# Side-chain swaps in a nanobody against a DUF433 domain-containing protein

The target was a DUF433 domain-containing protein from unclassified Acidobacteriota.

Target sequence: MSQATTTVPLSTDEAGVLRVAGTRVSLDSVIYAFLEGATPEEIAQAFPTLDLAAIYSVLGYYLQNRAEVEQYLEQRKVEREELRKEIESRFNPQGLRERLLARKNI

Starting nanobody (VHH), numbered sequentially: QVQLQESGGGLVQAGGSLRLSCAASGNTASIDIMGWYRQAPGKEREFVAGIKDGRTVYADSVKGRFTISRDNAKNTVYLQMNSLKPEDTAVYYCAAILSRDPFSYWGQGTQVTVSS

This is the structural model for those sequences.
């Protein structure tokens, strides 16, 4: 055996979200923490379910695949913004009241 | 048609952690969105976190500290609250919206108190 290989510990959930394998922590959370200046050790403290080796592997993957990972993160941001708007319209008590008042004119 | 019951509230020191649970019963197969809201004394009820089909969204004030998750087998949604601050003190309400139902359903609320 003269070679070592590693795999990136990412898995895809049913919604298409990449997560650190064996955890609920998203790729998004790790990369955004890193881009805000957190060290891998600080990320491990913030996300105790993450193994430090997994964090380093994920960050290495990101640095080698920036364009693809950043496209993924942008699409994820768009999806979150859409969900936030839906929640604001459906869960807001004022939104419900406004819908009920609008219906009384029918 | 859906009943929601929160649990896990209590008193915790600043910097601590707490995990809230919300068990759903009744017509749970029709649940489209679940979420958490909170209301501090004298303030309006505010959005904390929501989840739909594994997608999550958070209020800016809790992003990075709180995590919402859902266990479909148990019909339960969780709110993991880390790095708690005194301003997180509030009654936390679980909420659900069902498909094709214009009304939201709410639990009774659970008190979270964060002391400095």
């Amino acid at each position: 055996m003269s070679q070592a290989t590693t795999t990136v510990p990412l898995s895809t959930d049913e919604a298409g979200v990449l997560r650190v394998a064996g955890t609920r922590v998203s790729l998004d959370s790790v990369i955004y923490a890193f881009l805000e200046g957190a060290t891998p050790e600080e990320i491990a403290q913030a996300f105790p379910t993450l193994d430090l080796a997994a964090i380093y592997s994920v960050l290495g993957y990101y640095l080698q695949n920036r364009a693809e990972v950043e496209q993924y993160l942008e699409q994820r941001k768009v999806e979150r913004e859409e969900l936030r708007k839906e929640i604001e319209s459906r869960f807001n008590p004022q939104g419900l009241r406004e819908r009920l008042l609008a219906r009384k004119n029918i | 048609q859906v009943q929601l019951q929160e649990s896990g509230g209590g008193l915790v020191q600043a910097g601590g952690s707490l995990r809230l649970s919300c068990a759903a019963s009744g017509n749970t197969a029709s649940i489209d969105i679940m979420g958490w809201y909170r209301q501090a004394p004298g303030k309006e009820r505010e959005f904390v976190a929501g989840i739909k089909d594994g997608r999550t969204v958070y209020a800016d004030s809790v992003k990075g500290r709180f995590t919402i998750s859902r266990d479909n087998a148990k019909n339960t949604v969780y709110l993991q609250m880390n790095s708690l601050k005194p301003e997180d003190t509030a009654v936390y309400y679980c909420a659900a919206i069902l498909s094709r139902d214009p009304f939201s359903y709410w639990g009774q609320g659970t008190q979270v108190t964060v002391s400095s």

All structures and effects on binding described here were computed, and none was measured.

## G54V

G54V on the binder increased predicted affinity relative to the starting design. The start could not be placed on the target with confidence, whereas V54, in CDR2, rested against the target's loop residues E14 and A15. Valine supplies a small nonpolar surface that glycine lacks, which may have helped seat CDR2. This variant became the parent, the design on which further swaps were made.

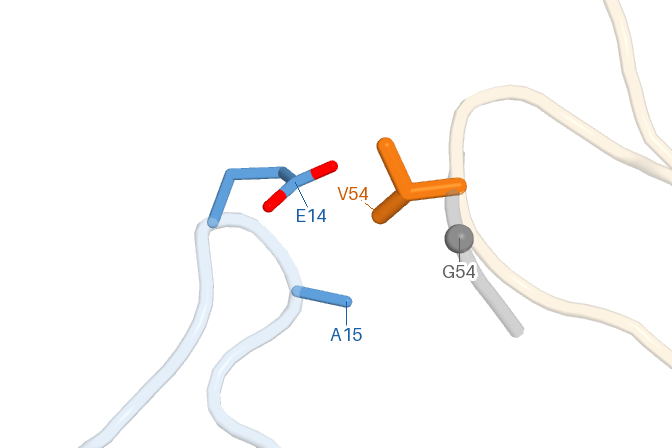
G54V beside target E14 and A15, with the old side chain gray, the new one orange and target residues blue. Dashes in these pictures mark polar contacts in a single prediction; the description keeps to bonds found in a majority of the models.

## G35Y/G50D/R55Y

With G35Y/G50D/R55Y in place, the binder was predicted to bind much more loosely than the parent. Binder G35 (CDR1) and G50 (CDR2) had grazed target F91 and I87, respectively, while R55 (CDR2) had lain along L83 and hydrogen-bonded to the backbone of E79. The variant had no reliable placement. Added bulk, a charge near nonpolar I87 and the lost arginine were all possible causes.

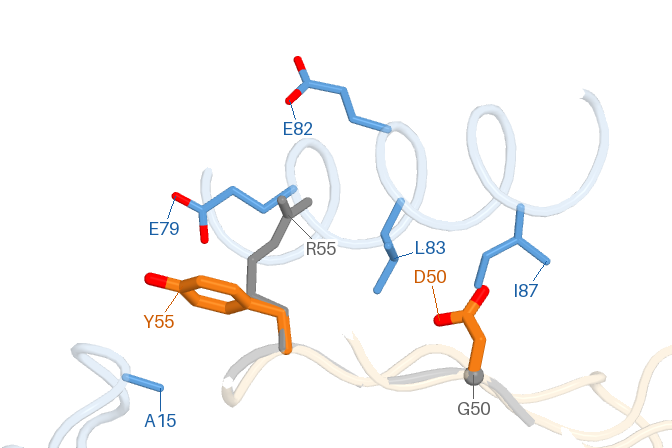
R55Y and G50D laid onto the parent's pose, near target E79, L83 and I87.

## T56E

For T56E, predicted target binding was diminished. Binder T56, in CDR2, had only brushed target R80 and L83. A glutamate might seem a natural partner for that arginine, but the model no longer settled on a pose, and the faint original contacts did not explain why.

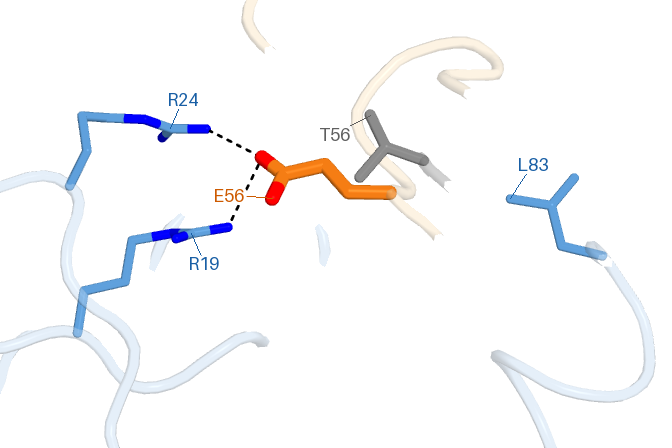
T56E with target R19, R24 and L83.

## A96Y

Given A96Y, the model expected essentially unaltered binding. In the binder's CDR3, both alanine and tyrosine made only glancing contact with target F91. The new ring apparently found no useful aromatic stacking, and the parent was kept.

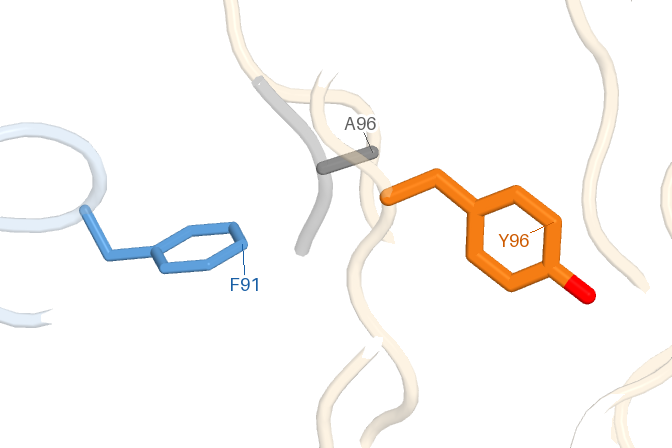
A96Y beside target F91.

## V54G/I97P/P102S

V54G/I97P/P102S lowered predicted affinity relative to the parent. It removed the binder valine that met target E14 and A15, along with CDR3's I97, which had leaned on R90 and F91. Binder P102 had no consistent partner. The pose became uncertain, perhaps through lost nonpolar contact or because moving a proline reshaped CDR3.

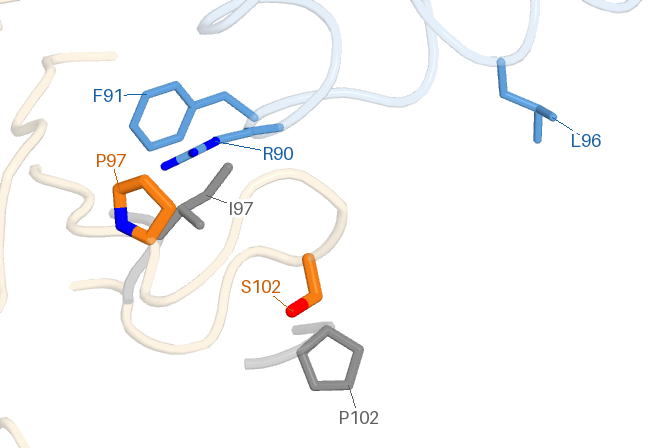
I97P and P102S with target R90, F91 and L96.

## I33Y/T56I/S104H

Carrying I33Y/T56I/S104H, the binder was expected to hold the target more loosely. Binder I33, in CDR1, had nestled among target E86, I87, R90 and F91. Binder S104, in CDR3, had also met F91, while T56 had been marginal. No dependable pose emerged. Tyrosine may have been too large for the isoleucine's niche, but that swap was not tested alone.

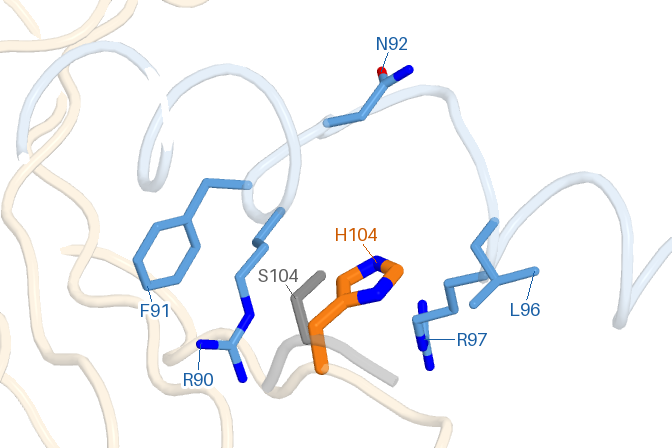
S104H laid onto the parent's pose, near target R90, F91 and L96.

## S104R

S104R weakened predicted target binding. The binder's small serine had sat against target F91, and with arginine there the model could not dock the nanobody confidently. A long, charged side chain may have been hard to accommodate in this parent's orientation.

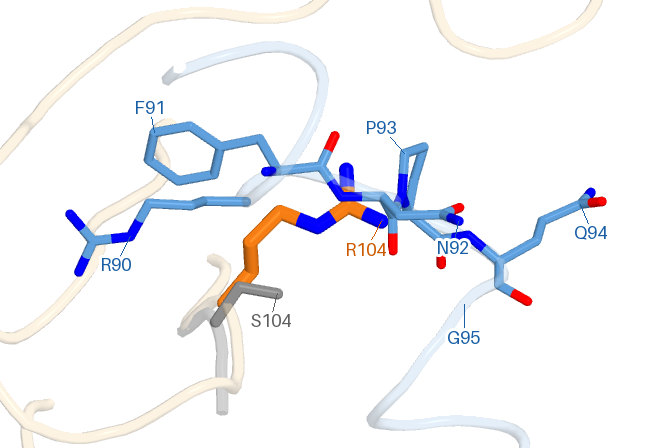
S104R laid onto the parent's pose, near target R90, F91 and N92.

## R55F

Given R55F, the model expected poorer binding. Binder R55 had combined nonpolar contact with target L83 and a hydrogen bond to the E79 backbone. A phenylalanine side chain can offer only the former, and the variant lacked a well-defined pose. As R55Y had also appeared in a weaker variant, an aromatic ring seemed a poor substitute here.

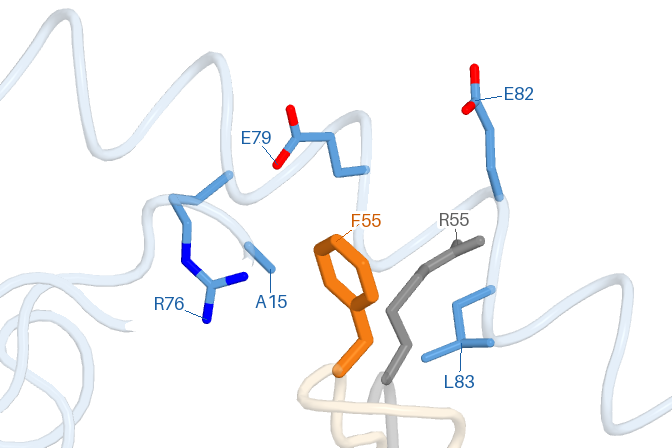
R55F with target E79, E82 and L83.

## V57A/Y58D/S104R

V57A/Y58D/S104R raised predicted affinity, and this variant became the parent. The nanobody shifted on the target. In CDR2, A57 kept the valine's contacts with target L83 and R84 and also reached R80. Binder Y58 had skimmed R84, whereas D58 formed a salt bridge with R80. In CDR3, R104 lay against both F91 and L96.

Elsewhere, binder R55 gained a salt bridge with target E86, which binder I33 no longer touched. The framework joined in, with K63 against target Y32 and G64 making a backbone hydrogen bond to target S29. Since S104R alone had been unfavorable, the gain probably depended on one or both CDR2 swaps, although neither was isolated.

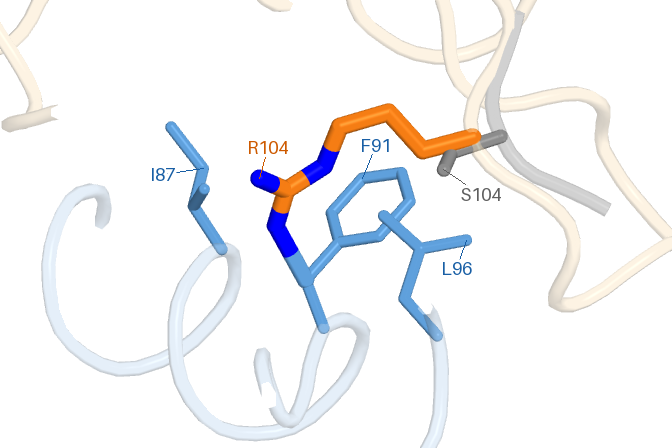
S104R, with the old binder laid onto the new pose, near target I87, F91 and L96.

## G50L

With G50L, the binder was predicted to bind about as before. Glycine had just reached target L83 and I87, and leucine made fuller contact with I87. However, binder F47 lost its own contact with I87, and binder K52 lost its packing and salt bridge with target E86. Gains and losses may have cancelled, and the parent stayed.

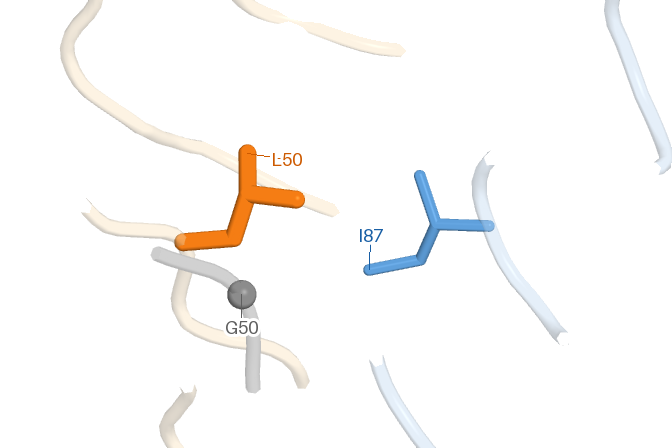
G50L beside target I87.

## F103L

For F103L, predicted target binding was roughly preserved. Binder F103, in CDR3, had rested on target L96 and L100, while the smaller leucine made no lasting contact. That hydrophobic contact therefore seemed dispensable, though the swap offered no advantage and was not kept.

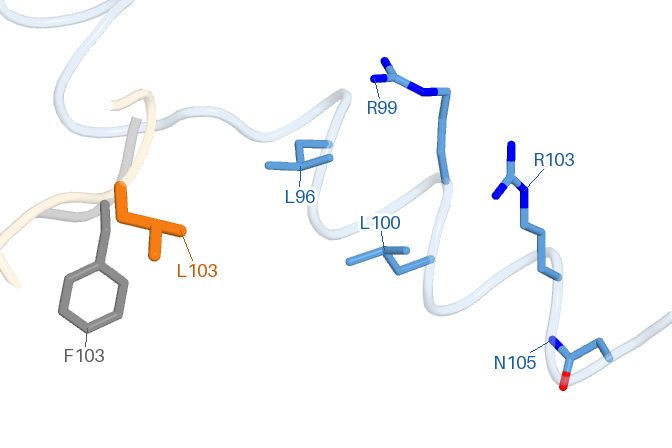
F103L with target L96, R99 and L100.

## R55I

Given R55I, the model expected greatly diminished binding. In this parent, binder R55 ran along target L83 and ended in a salt bridge with E86. Isoleucine is shorter, branched and uncharged, and the predicted pose lost its definition. Together with the aromatic swaps, this suggested that the position needed arginine's polar tip as well as its nonpolar stem.

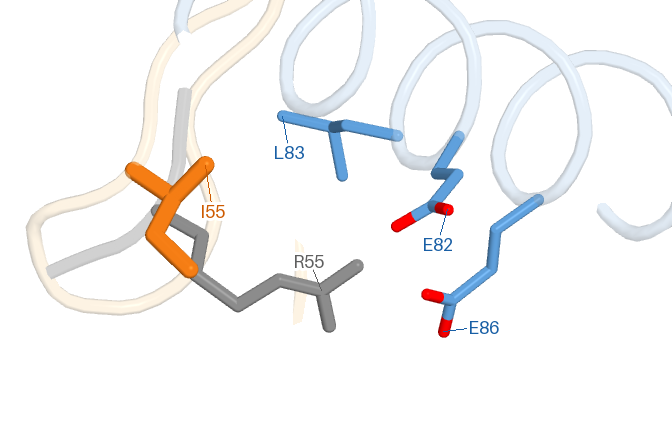
R55I with target E82, L83 and E86.

## V54G/D101S/R104S

V54G/D101S/R104S decreased predicted affinity relative to the parent. Binder G54 lost the valine's contact with target E14 and only grazed A15, and S104 gave up the arginine's contacts with F91 and L96. CDR3 position 101 had no regular partner either way. A new contact between binder N82 and target A46 apparently did not compensate. The result fitted useful roles for V54 and R104 without separating them.

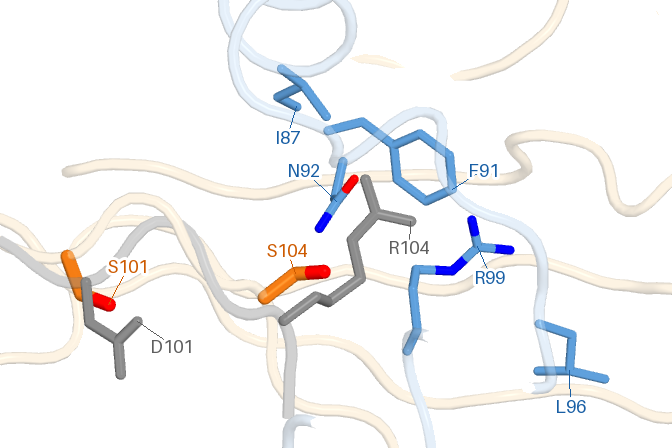
R104S and D101S with target F91, L96 and R99.

## S99G

With S99G in place, the binder was expected to bind much as the parent did. Serine and glycine at this CDR3 position both lay at the fringe of target R90, so the hydroxyl probably contributed little. The parent was retained.

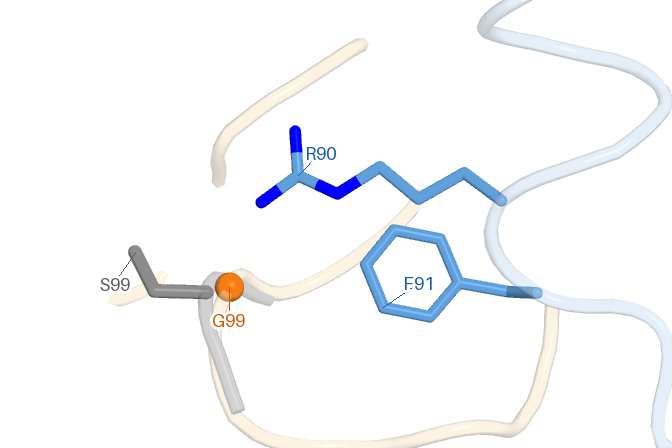
S99G near target R90 and F91.

## D32H/A57R/A59V

For D32H/A57R/A59V, predicted target binding fell sharply. Binder D32, in CDR1, had formed a salt bridge with target R90, despite sitting near the like-charged E86. In CDR2, A57 had fitted against target R80, L83 and R84, and A59 had brushed R84. The variant could not be placed reliably. Losing the salt bridge or pushing an arginine toward target arginines could each have been responsible.

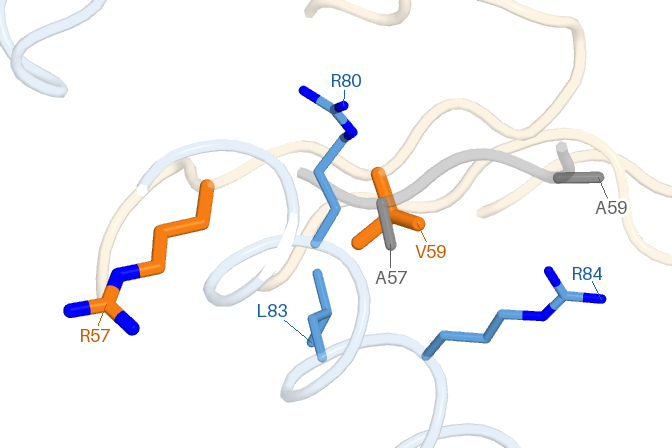
A57R and A59V laid onto the parent's pose, near target R80, L83 and R84.

## G50Y

Given G50Y, the model expected greatly improved binding. Where the binder's glycine had scarcely met target L83 and I87, tyrosine spread across R84, I87 and E88 and hydrogen-bonded to E88. Binder F47 and K52 lost the same contacts as with G50L, but tyrosine engaged more of the helix than leucine had. Its broad ring and polar tip probably made the difference, a pairing that the earlier aspartate also lacked. This variant became the parent.

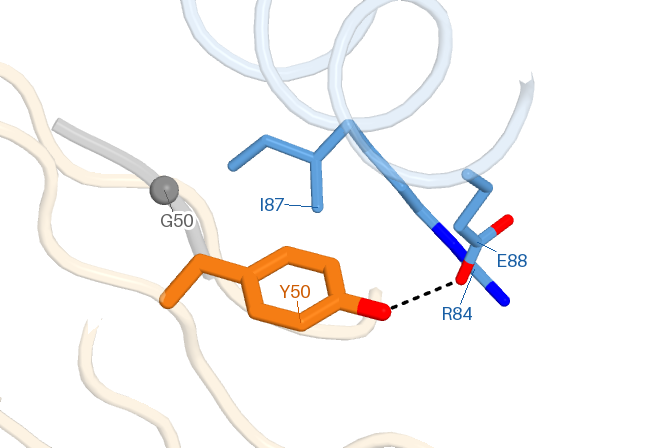
G50Y against target R84, I87 and E88.

## T56E/I97V/D101E

T56E/I97V/D101E left predicted affinity about level with the parent's. Binder T56 had lightly touched target R80 and L83, whereas E56 formed salt bridges with R19 and R24, and binder K52 regained its bridge to E86. Binder V97 met target F91 as isoleucine had, but E101 lost the backbone hydrogen bond that D101 made with target R99 in this parent.

The added charge pairs brought no net gain, perhaps because exposed salt bridges compete with water or because the other swaps offset them. The parent was unchanged.

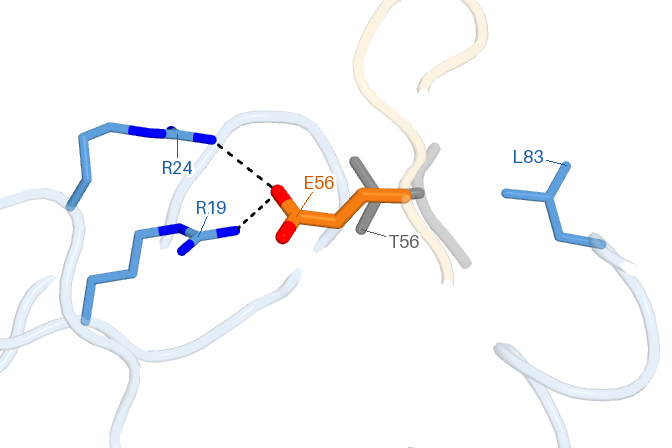
T56E with target R19, R24 and L83.

## A57Q

With A57Q, the binder was predicted to bind far more loosely. Binder A57 had been tucked against target R80 and L83, and glutamine left the model without a credible pose. The site probably had little room for a long side chain. That reading also fitted V57A and A57R, although both had come with other swaps.

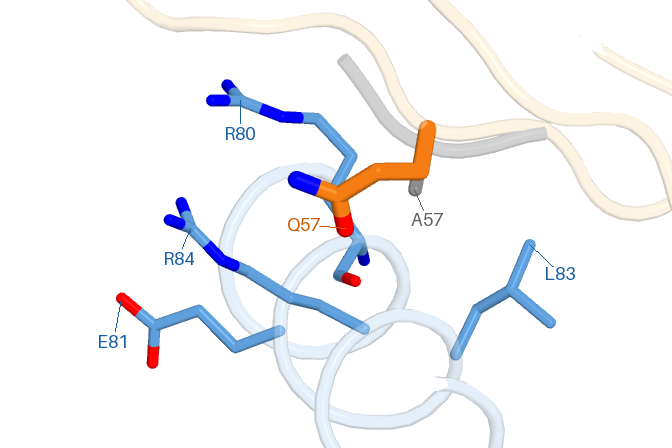
A57Q with target R80, L83 and R84.

## P102A

For P102A, predicted target binding was largely preserved. Binder P102 had rested against target L96 in this parent, while alanine only skimmed R90 and F91. Neither the proline's rigidity nor its contact appeared essential, and the parent was kept.

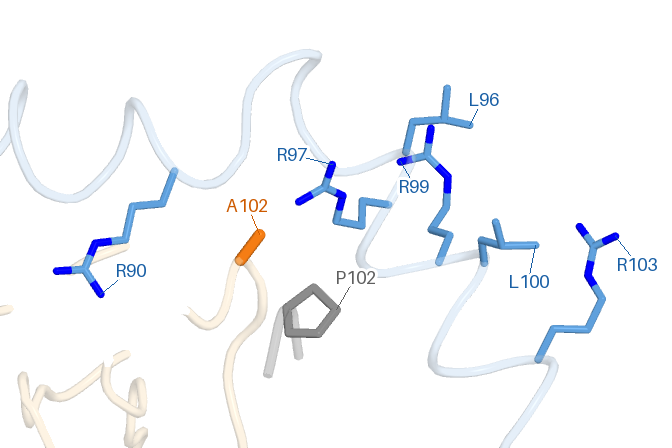
P102A with target R90, L96 and R99.

## What the predictions favor against this target

The best design was G50Y/G54V/V57A/Y58D/S104R. It had a confidently modelled interface and was predicted to bind far better than the start.

Final sequence: QVQLQESGGGLVQAGGSLRLSCAASGNTASIDIMGWYRQAPGKEREFVAYIKDVRTADADSVKGRFTISRDNAKNTVYLQMNSLKPEDTAVYYCAAILSRDPFRYWGQGTQVTVSS

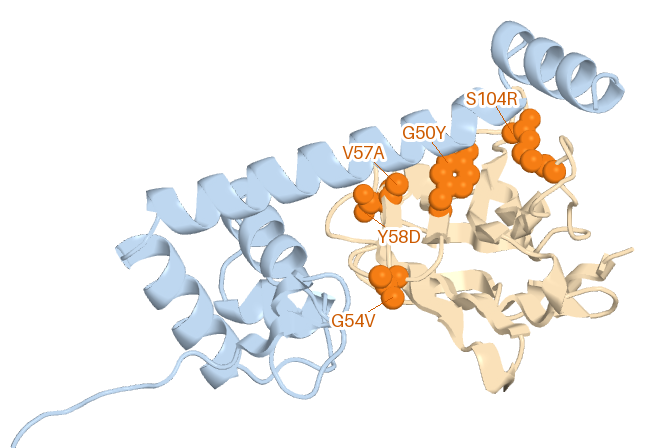
The whole final complex, with the target pale blue, the binder pale orange and side chains that differ from the start as orange spheres.

The predictions favored a binder whose CDR2 covered the target's helical stretch from R80 to F91, matching its mixture of charged and nonpolar side chains. The best-supported choices, each tested by single swaps, were tyrosine at binder position 50 for target R84, I87 and E88, arginine at 55 for L83 and E86, and a small residue at 57 against R80 and L83. Valine at 54 added a compact nonpolar contact with the target's E14–A15 loop.

Other preferences rested on combined swaps and modelled contacts. Binder aspartates at 32 and 58 paired with target R90 and R80, respectively. Aliphatic side chains at binder 33 and 97 covered target I87 and F91, and R104 suited F91 only in the shifted pose. Framework residues extended the interface, with binder F47 against target R84, and binder K63, G64 and N82 at target Y32, S29 and F47, respectively.

The predictions argued against replacing binder R55 with a hydrophobic residue, putting a long side chain at 57, or returning to glycine at 54. The swaps tried at binder 96, 99, 102 and 103 made little difference, and extra salt bridges did not guarantee better predicted binding.